# Reworking a minibinder against a Streptomyces epimerase

The target was 3-hydroxybutyryl-CoA epimerase from Streptomyces, possibly just one domain of it. The site consisted mostly of β-strands, with an open backbone edge beside a hydrophobic patch bordered by arginines.

Target sequence: MSAREPFVVTVCAACDRTAYPPRAACAGCWASDWRQVVVAEGVLDNVTILRRVAGVAELRDVALGVVRLDSGNRVIARIKGHPALGSAVTLSLDEGAVLARPSKNKIKKWWKGA

Starting binder, 77 residues: SERARMKADLILYAFGLVKPGEGYTIEQEMDDRELRTVLNIVRSDLRRNGFEENRDYVLRARRRGKKWIITLQRLKN

Folding the sequences together gives this model.
Amino acid sequence: MSAREPFVVTVCAACDRTAYPPRAACAGCWASDWRQVVVAEGVLDNVTILRRVAGVAELRDVALGVVRLDSGNRVIARIKGHPALGSAVTLSLDEGAVLARPSKNKIKKWWKGA
Amino acid sequence: SERARMKADLILYAFGLVKPGEGYTIEQEMDDRELRTVLNIVRSDLRRNGFEENRDYVLRARRRGKKWIITLQRLKN
């Protein structure tokens, strides 16, 4: 049984400040009560290709990127597909690693409605 | 330098994806001063976590036009 999990952050129960990674105390009000909040999307801020230096026959490039959340927090994710910088990406967890993939494309719909 | 930290964090994340004896490269656009800052952050964070340069890893950078090619090789033992 294998499924991607939602990406979650912690939000201070007292003042609603977001923390990622989790903190013991809120940076804004010093409270210690937190709730989990699913963050489904972010904005792709930076992308690089991780290229492995081969000691083995199999080489696999991995796209890594920085995703900016609405909270102002940033998270490093493995990038699937080919999202453009500045575009919306959908976030999930896969075996503890954050994944980001392009959000659904709505641009072509815009042109047809004229 | 928030930008330098962000670039260093990408290198540090990749460090956790490879095993001793493996290495990787990352390409990043930056000037020489920013490169210095990025590499210093990487070295400092790795030392804090018990990894010493030239014992546990080798870190090199090579210019290619406007980009730097940063190579990290994890050492066996």

The binder's first strand paired with the target's edge, Gly23 bonding to target Val53, Thr25 to Arg51 and Glu27 to Thr48. Its first helix laid Met6, Leu10 and Tyr13 over the patch formed by target Leu64, Val66 and Ile76.

Structures and outcomes alike came from computer modelling, and nothing was measured in an assay. Each round altered the parent sequence, the best binder so far, which was replaced only by an improvement.

## Round 1

Isoleucine in place of Leu10, alanine in place of Tyr13, aspartate in place of Gly23 and histidine in place of Tyr24 were predicted to be very harmful. No reliable complex emerged. Leu10 and Tyr13 had covered target Leu64 and Ile76, and Tyr24 had covered Leu50, so lost hydrophobic contact was a plausible cause, though no single substitution could be blamed.

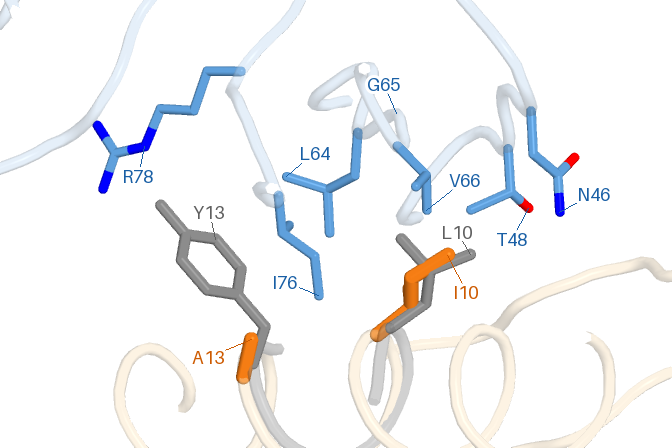
Isoleucine in place of Leu10 and alanine in place of Tyr13, overlaid on the parent's pose near target Leu64, Val66 and Ile76, with old side chains gray, new ones orange and target residues blue. Here and below, any dashes link polar atoms that lie close in one sampled model; some don't hold up in repeat predictions, and the text doesn't count them.

## Round 2

With isoleucine in place of Ala14 and asparagine in place of Gln28, the binder was predicted to bind far worse. Its placement became uncertain. Gln28 had only grazed the target, whereas helix residue Ala14 had rested against target Leu50, where a larger, branched side chain may not have fitted.

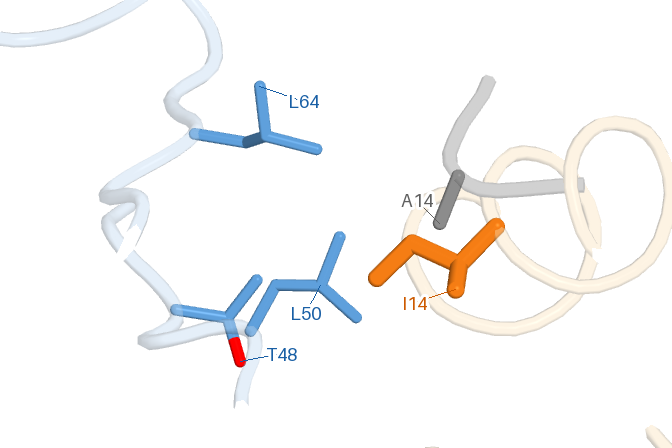
Isoleucine in place of Ala14, with target Thr48, Leu50 and Leu64.

## Round 3

Tyrosine in place of Glu2, phenylalanine in place of Tyr24, methionine in place of Ile26 and tyrosine in place of Gln28 were together predicted to be harmless, with no real gain. Tyr2 traded a salt bridge to target Arg74 for hydrogen bonds to Asp45 and Arg74. Phe24 lay on target Leu50 and Arg52, Met26 kept isoleucine's partners, and Tyr28 reached Thr48. Met6 lost target Arg74, so gains and losses may have cancelled.

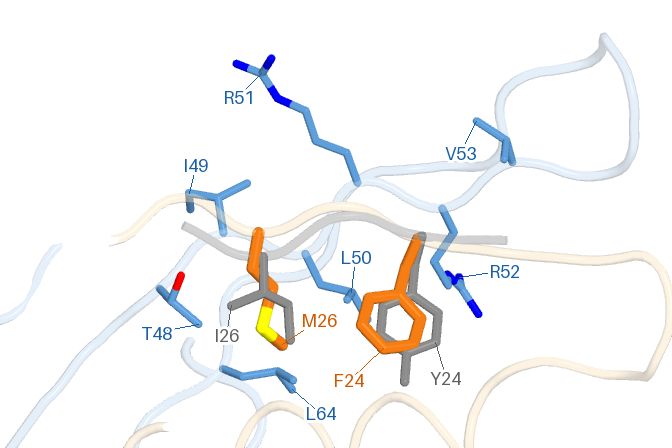
Methionine in place of Ile26 and phenylalanine in place of Tyr24, with target Thr48, Leu50 and Arg52.

## Round 4

A variant with glycine in place of Ala14 and serine in place of Thr25 outperformed the parent sequence in silico and replaced it. Gly14 hardly reached target Leu50, and Ser25 kept the backbone bond to Arg51. Elsewhere, Tyr13 gained a hydrogen bond to target Arg78, and Val18 met Arg52. Glycine usually destabilizes helices, but trimming here may have let the binder settle better, consistent with round 2. Neither substitution was tested alone.

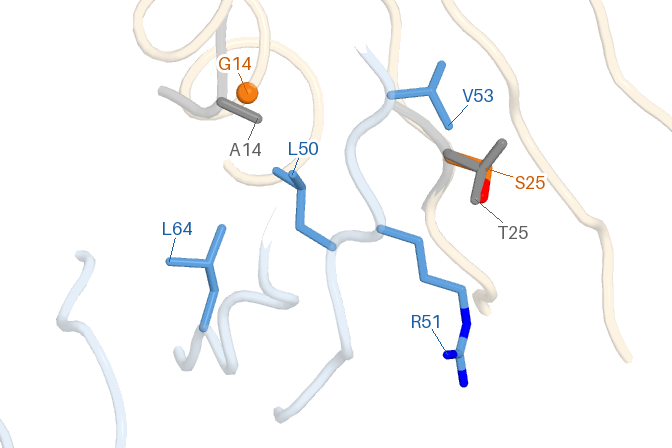
Serine in place of Thr25 and glycine in place of Ala14, with target Leu50 and Arg51.

## Round 5

Phenylalanine in place of Tyr24 and leucine in place of the binder's Gln73 left predicted binding about the same. The ring still lay against target Leu50 and Arg52, suggesting that the hydroxyl was dispensable. Binder position 73, in the third strand, never engaged the target steadily. A new backbone bond from Gly21 to target Gly55 brought no evident benefit.

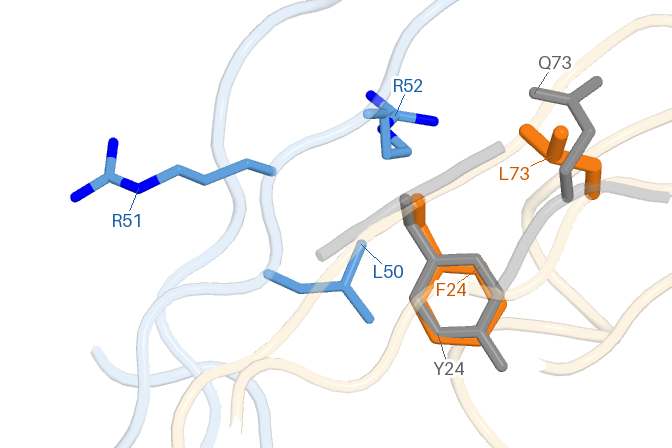
Phenylalanine in place of Tyr24 and leucine in place of binder Gln73, with target Leu50, Arg51 and Arg52.

## Round 6

Given phenylalanine in place of Met6 and valine in place of Leu10, the design underperformed badly in silico. Phe6 retained target Val66 and Arg74, but Val10 touched only Thr48, giving up Leu64, Val66 and Ile76. Tyr13 also lost its bond to target Arg78, and Glu27 its bond to Thr48. Valine, shorter and less suited to a helix, was the likelier cause.

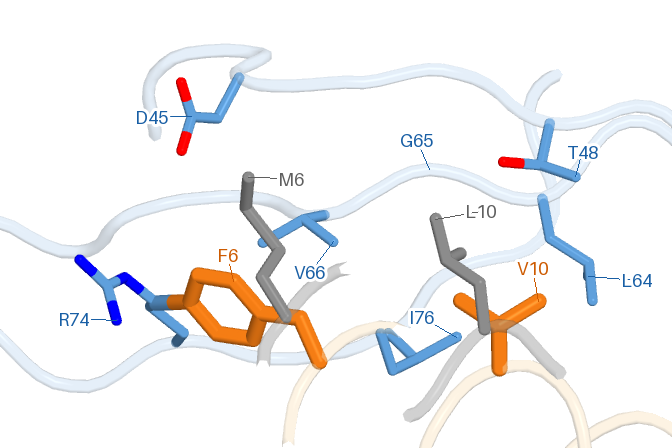
Valine in place of Leu10 and phenylalanine in place of Met6, with target Leu64, Val66, Arg74 and Ile76.

## Round 7

Threonine in place of Lys7 and tyrosine in place of Ser25 were predicted to be harmful. Position 7 stayed marginal to the interface. Tyr25 kept the backbone bond to target Arg51 and added side-chain contact with it, but Ile26 and Glu27 lost target Thr48, and Tyr13 its Arg78 bond. The bulky ring may have shifted the strand.

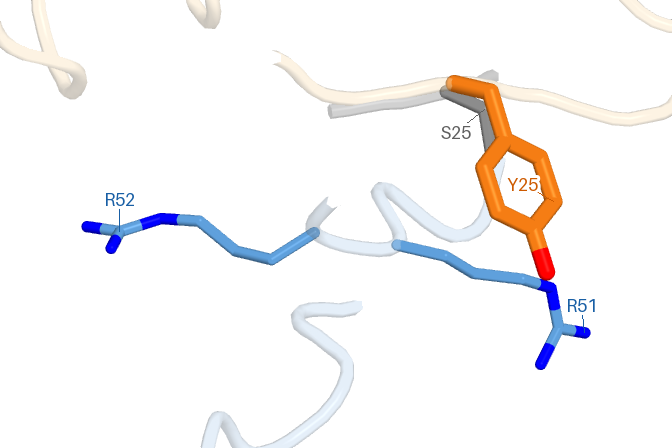
Tyrosine in place of Ser25, with target Arg51 and Arg52.

## Round 8

The binder was predicted to bind worse with isoleucine in place of Glu2 and aspartate in place of Ile26. Ile2 still touched target Arg74 but could not form the salt bridge. Asp26 hydrogen-bonded to target Thr48, while neighboring Glu27 lost its own bond there. Putting a charge against hydrophobic target Leu50 probably carried a cost.

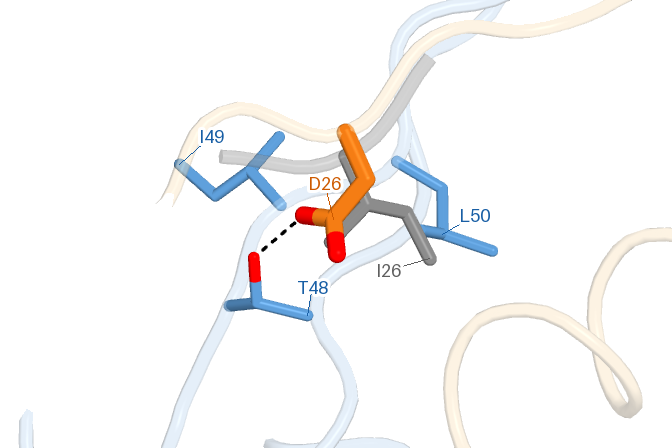
Aspartate in place of Ile26, with target Thr48, Ile49 and Leu50.

## Round 9

Leucine in place of Tyr13 and threonine in place of Ser25 produced a variant that underperformed severely in silico. It had no dependable binding position. Threonine had been tolerated in the starting binder, which pointed to position 13. Tyrosine had both covered target Leu64 and Ile76 and hydrogen-bonded to Arg78, a combination leucine could not offer.

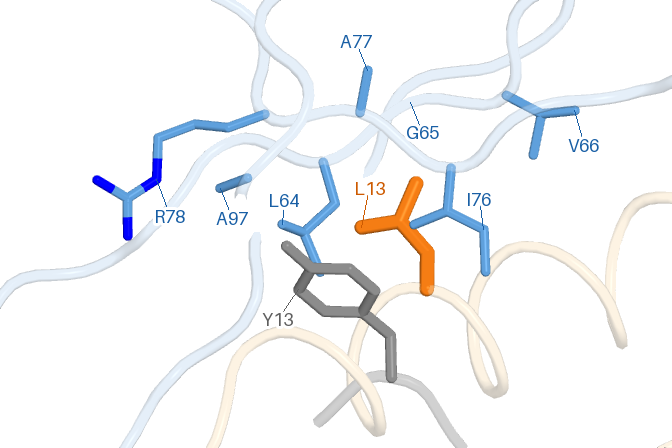
Leucine in place of Tyr13, with target Leu64, Ile76 and Arg78.

## Round 10

Proline in place of Leu10 and alanine in place of Ser25 were predicted to be very harmful. Ala25 preserved the backbone bond to target Arg51, but Pro10 merely brushed Thr48, Leu50 and Leu64, and the binder's hydrogen bonds to target Arg78 and Thr48 disappeared. Proline lacks a backbone NH, so it probably disturbed the helix besides leaving the patch poorly covered.

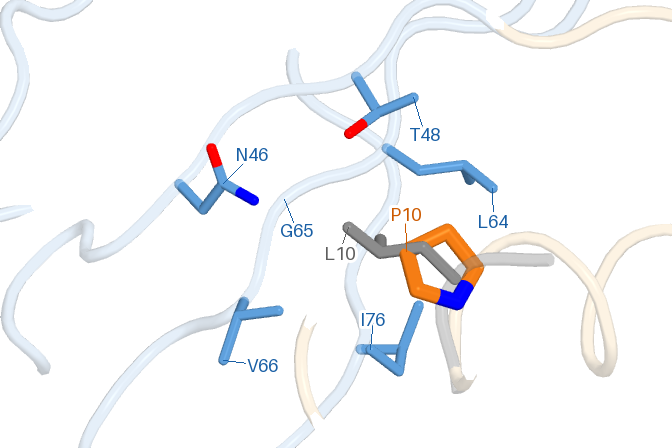
Proline in place of Leu10, with target Thr48, Leu64, Val66 and Ile76.

## Round 11

Carrying serine in place of Leu10, arginine in place of Tyr13, valine in place of Ile26 and alanine in place of Glu27, the variant was predicted to bind much worse. It could not be placed with confidence. Polar side chains now replaced those that had covered target Leu64 and Ile76, and Arg13 might have been repelled by target Arg78, although the strand substitutions could also have contributed.

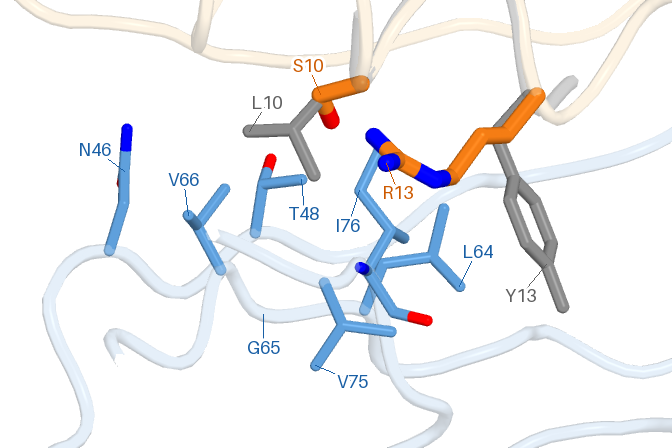
Arginine in place of Tyr13 and serine in place of Leu10, overlaid on the parent's pose near target Leu64, Val66 and Ile76.

## Round 12

The combination of isoleucine in place of Met6, phenylalanine in place of Leu10, tyrosine in place of Glu22 and tryptophan in place of Ile26 underperformed in silico. Ile6 kept methionine's partners, Phe10 spread onto target Asn46 and Gly65, Tyr22 moved from Ala54 to Val56, and Trp26 hydrogen-bonded to Thr48. However, Gly23 lost its backbone bond to target Val53, and Tyr13 its bond to Arg78. The added bulk may have pushed the binder out of alignment.

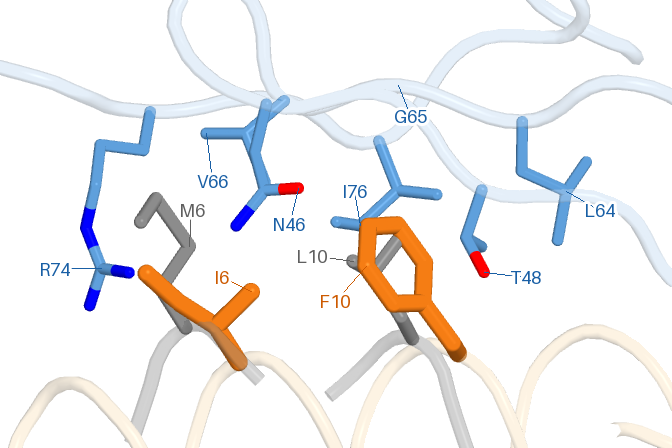
Phenylalanine in place of Leu10 and isoleucine in place of Met6, with target Asn46, Leu64, Val66 and Arg74.

## Round 13

Glutamate in place of Asp9 and arginine in place of Glu22 were predicted to be harmful. Position 9 still skimmed target Ile76, position 22 still met Ala54, and only Val18's contact with Arg52 was lost. The contacts explained little, though a positive charge may have suited this arginine-rich site poorly.

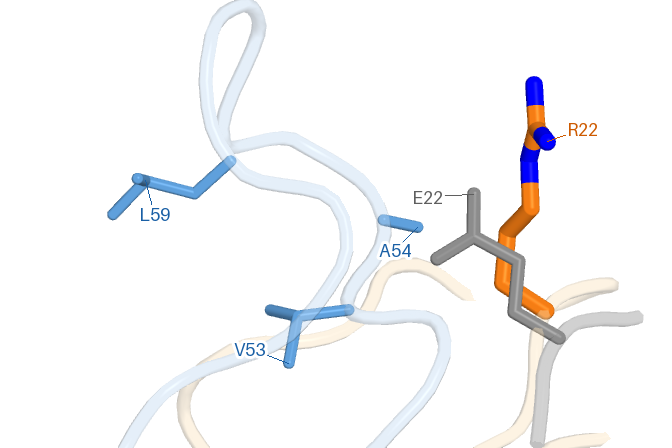
Arginine in place of Glu22, with target Val53, Ala54 and Leu59.

## Round 14

With asparagine in place of Met6 and tryptophan in place of Gly23, the design matched the parent sequence in silico. Asn6 kept target Val66 and Arg74 and added a hydrogen bond to the arginine, so a polar residue seemed acceptable at the patch's rim. Trp23 leaned on target Val53 without breaking the backbone bond.

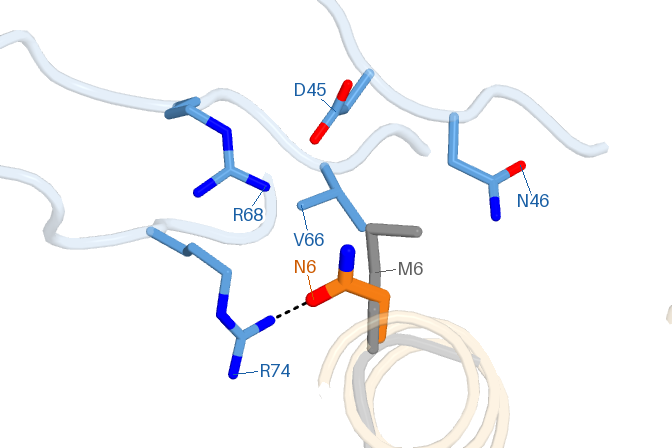
Asparagine in place of Met6, with target Val66 and Arg74.

## Round 15

Asparagine in place of Arg3 and alanine in place of Asp9 were predicted to be helpful, and this variant became the parent sequence. Arg3, in the opening loop, had made no lasting contact, whereas Asn3 hydrogen-bonded to target Arg74. Ala9 hardly touched the target, but Met6 gained Ile76 and Leu17 made a backbone hydrogen bond to Arg52. Relief of charge repulsion or alanine's preference for helices could have been responsible.

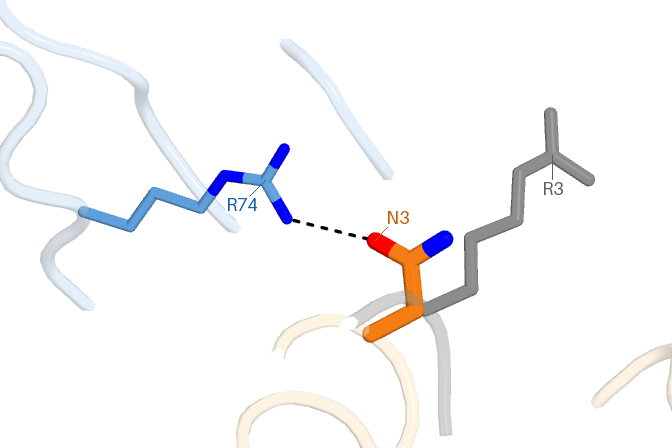
Asparagine in place of Arg3, with target Arg74.

## Round 16

After alanine went in place of Met6 and phenylalanine in place of Gly23, the binder was predicted to bind worse. Ala6 kept target Val66 but lost Arg74 and Ile76, and Leu17's bond to Arg52 vanished. Phe23 behaved like the tolerated tryptophan of round 14, so the shortened side chain at position 6 was the likelier cause.

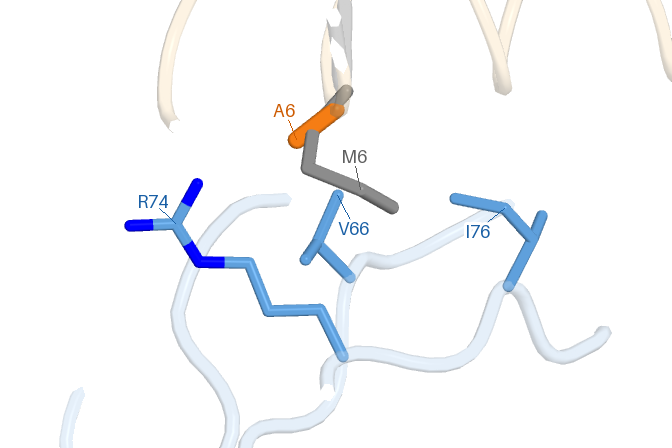
Alanine in place of Met6, with target Val66, Arg74 and Ile76.

## Round 17

Methionine in place of Glu2, phenylalanine in place of Tyr24, tryptophan in place of Ile26 and aspartate in place of Gln28 gave a design that outperformed the parent sequence in silico and was kept. Met2 reached target Val66, Phe24 stayed on Leu50 and Arg52, and Asp28 made no steady contact. Trp26 left target Leu50 but lay against Thr48 and hydrogen-bonded to it. Tyr13 gained contact with target Ala77 and Arg78, including the latter's backbone, while Leu10 lost Val66 and Ile76 and Asn3 lost its Arg74 bond. Credit could not be divided, and Trp26 had also appeared in round 12's poorer variant.

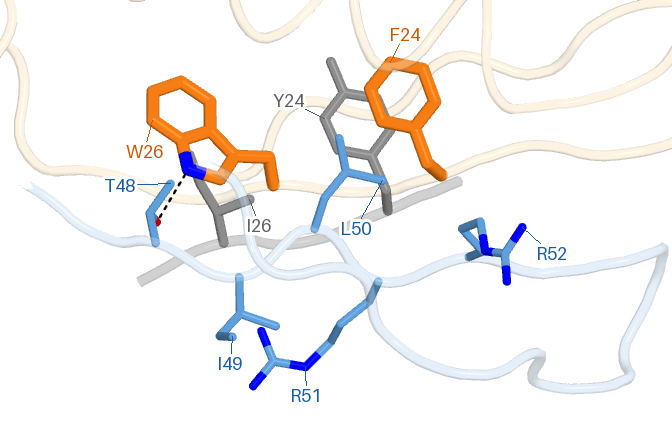
Phenylalanine in place of Tyr24 and tryptophan in place of Ile26, with target Thr48, Leu50 and Arg52.

## The resulting design

The best design combined the substitutions of rounds 4, 15 and 17. It was predicted to bind far better than the starting binder, with a confidently modelled interface.

Final sequence: SMNARMKAALILYGFGLVKPGEGFSWEDEMDDRELRTVLNIVRSDLRRNGFEENRDYVLRARRRGKKWIITLQRLKN

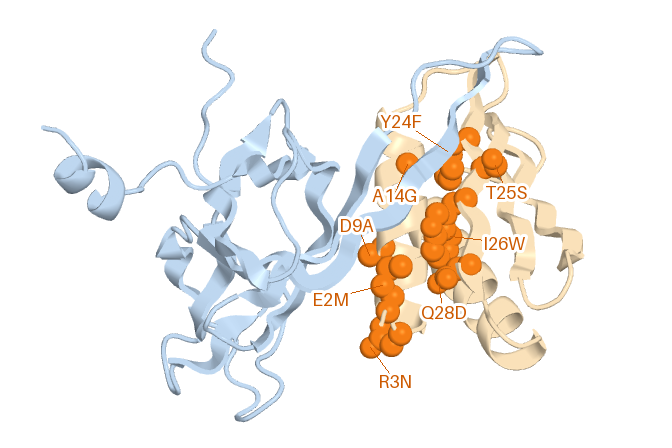
The whole final complex, with the target pale blue, the binder pale orange and side chains that differ from the start as orange spheres.

## What this target wanted from a binder

The predictions favored leucine at binder position 10, finally against target Thr48 and Leu64, and tyrosine at 13, covering Leu64 and Ile76 while bonding to the backbone of Arg78 and Val98. Every variant replacing either fared worse, although always alongside other substitutions. Binder position 6 appeared to need enough length to reach target Val66 and Arg74, and position 14 very little bulk.

Along the binder's strand, they favored backbone pairing from positions 23 and 25 to target Val53 and Arg51, a small side chain at 25, an aromatic ring at 24 over Leu50 and Arg52, and a largely hydrophobic residue at 26 beside Thr48.

They argued against proline in the helix, a negative charge against target Leu50 and, more tentatively, positive charges near the target's arginines. Extra contact from a bulky side chain did not pay when hydrogen bonds along the paired strand were lost.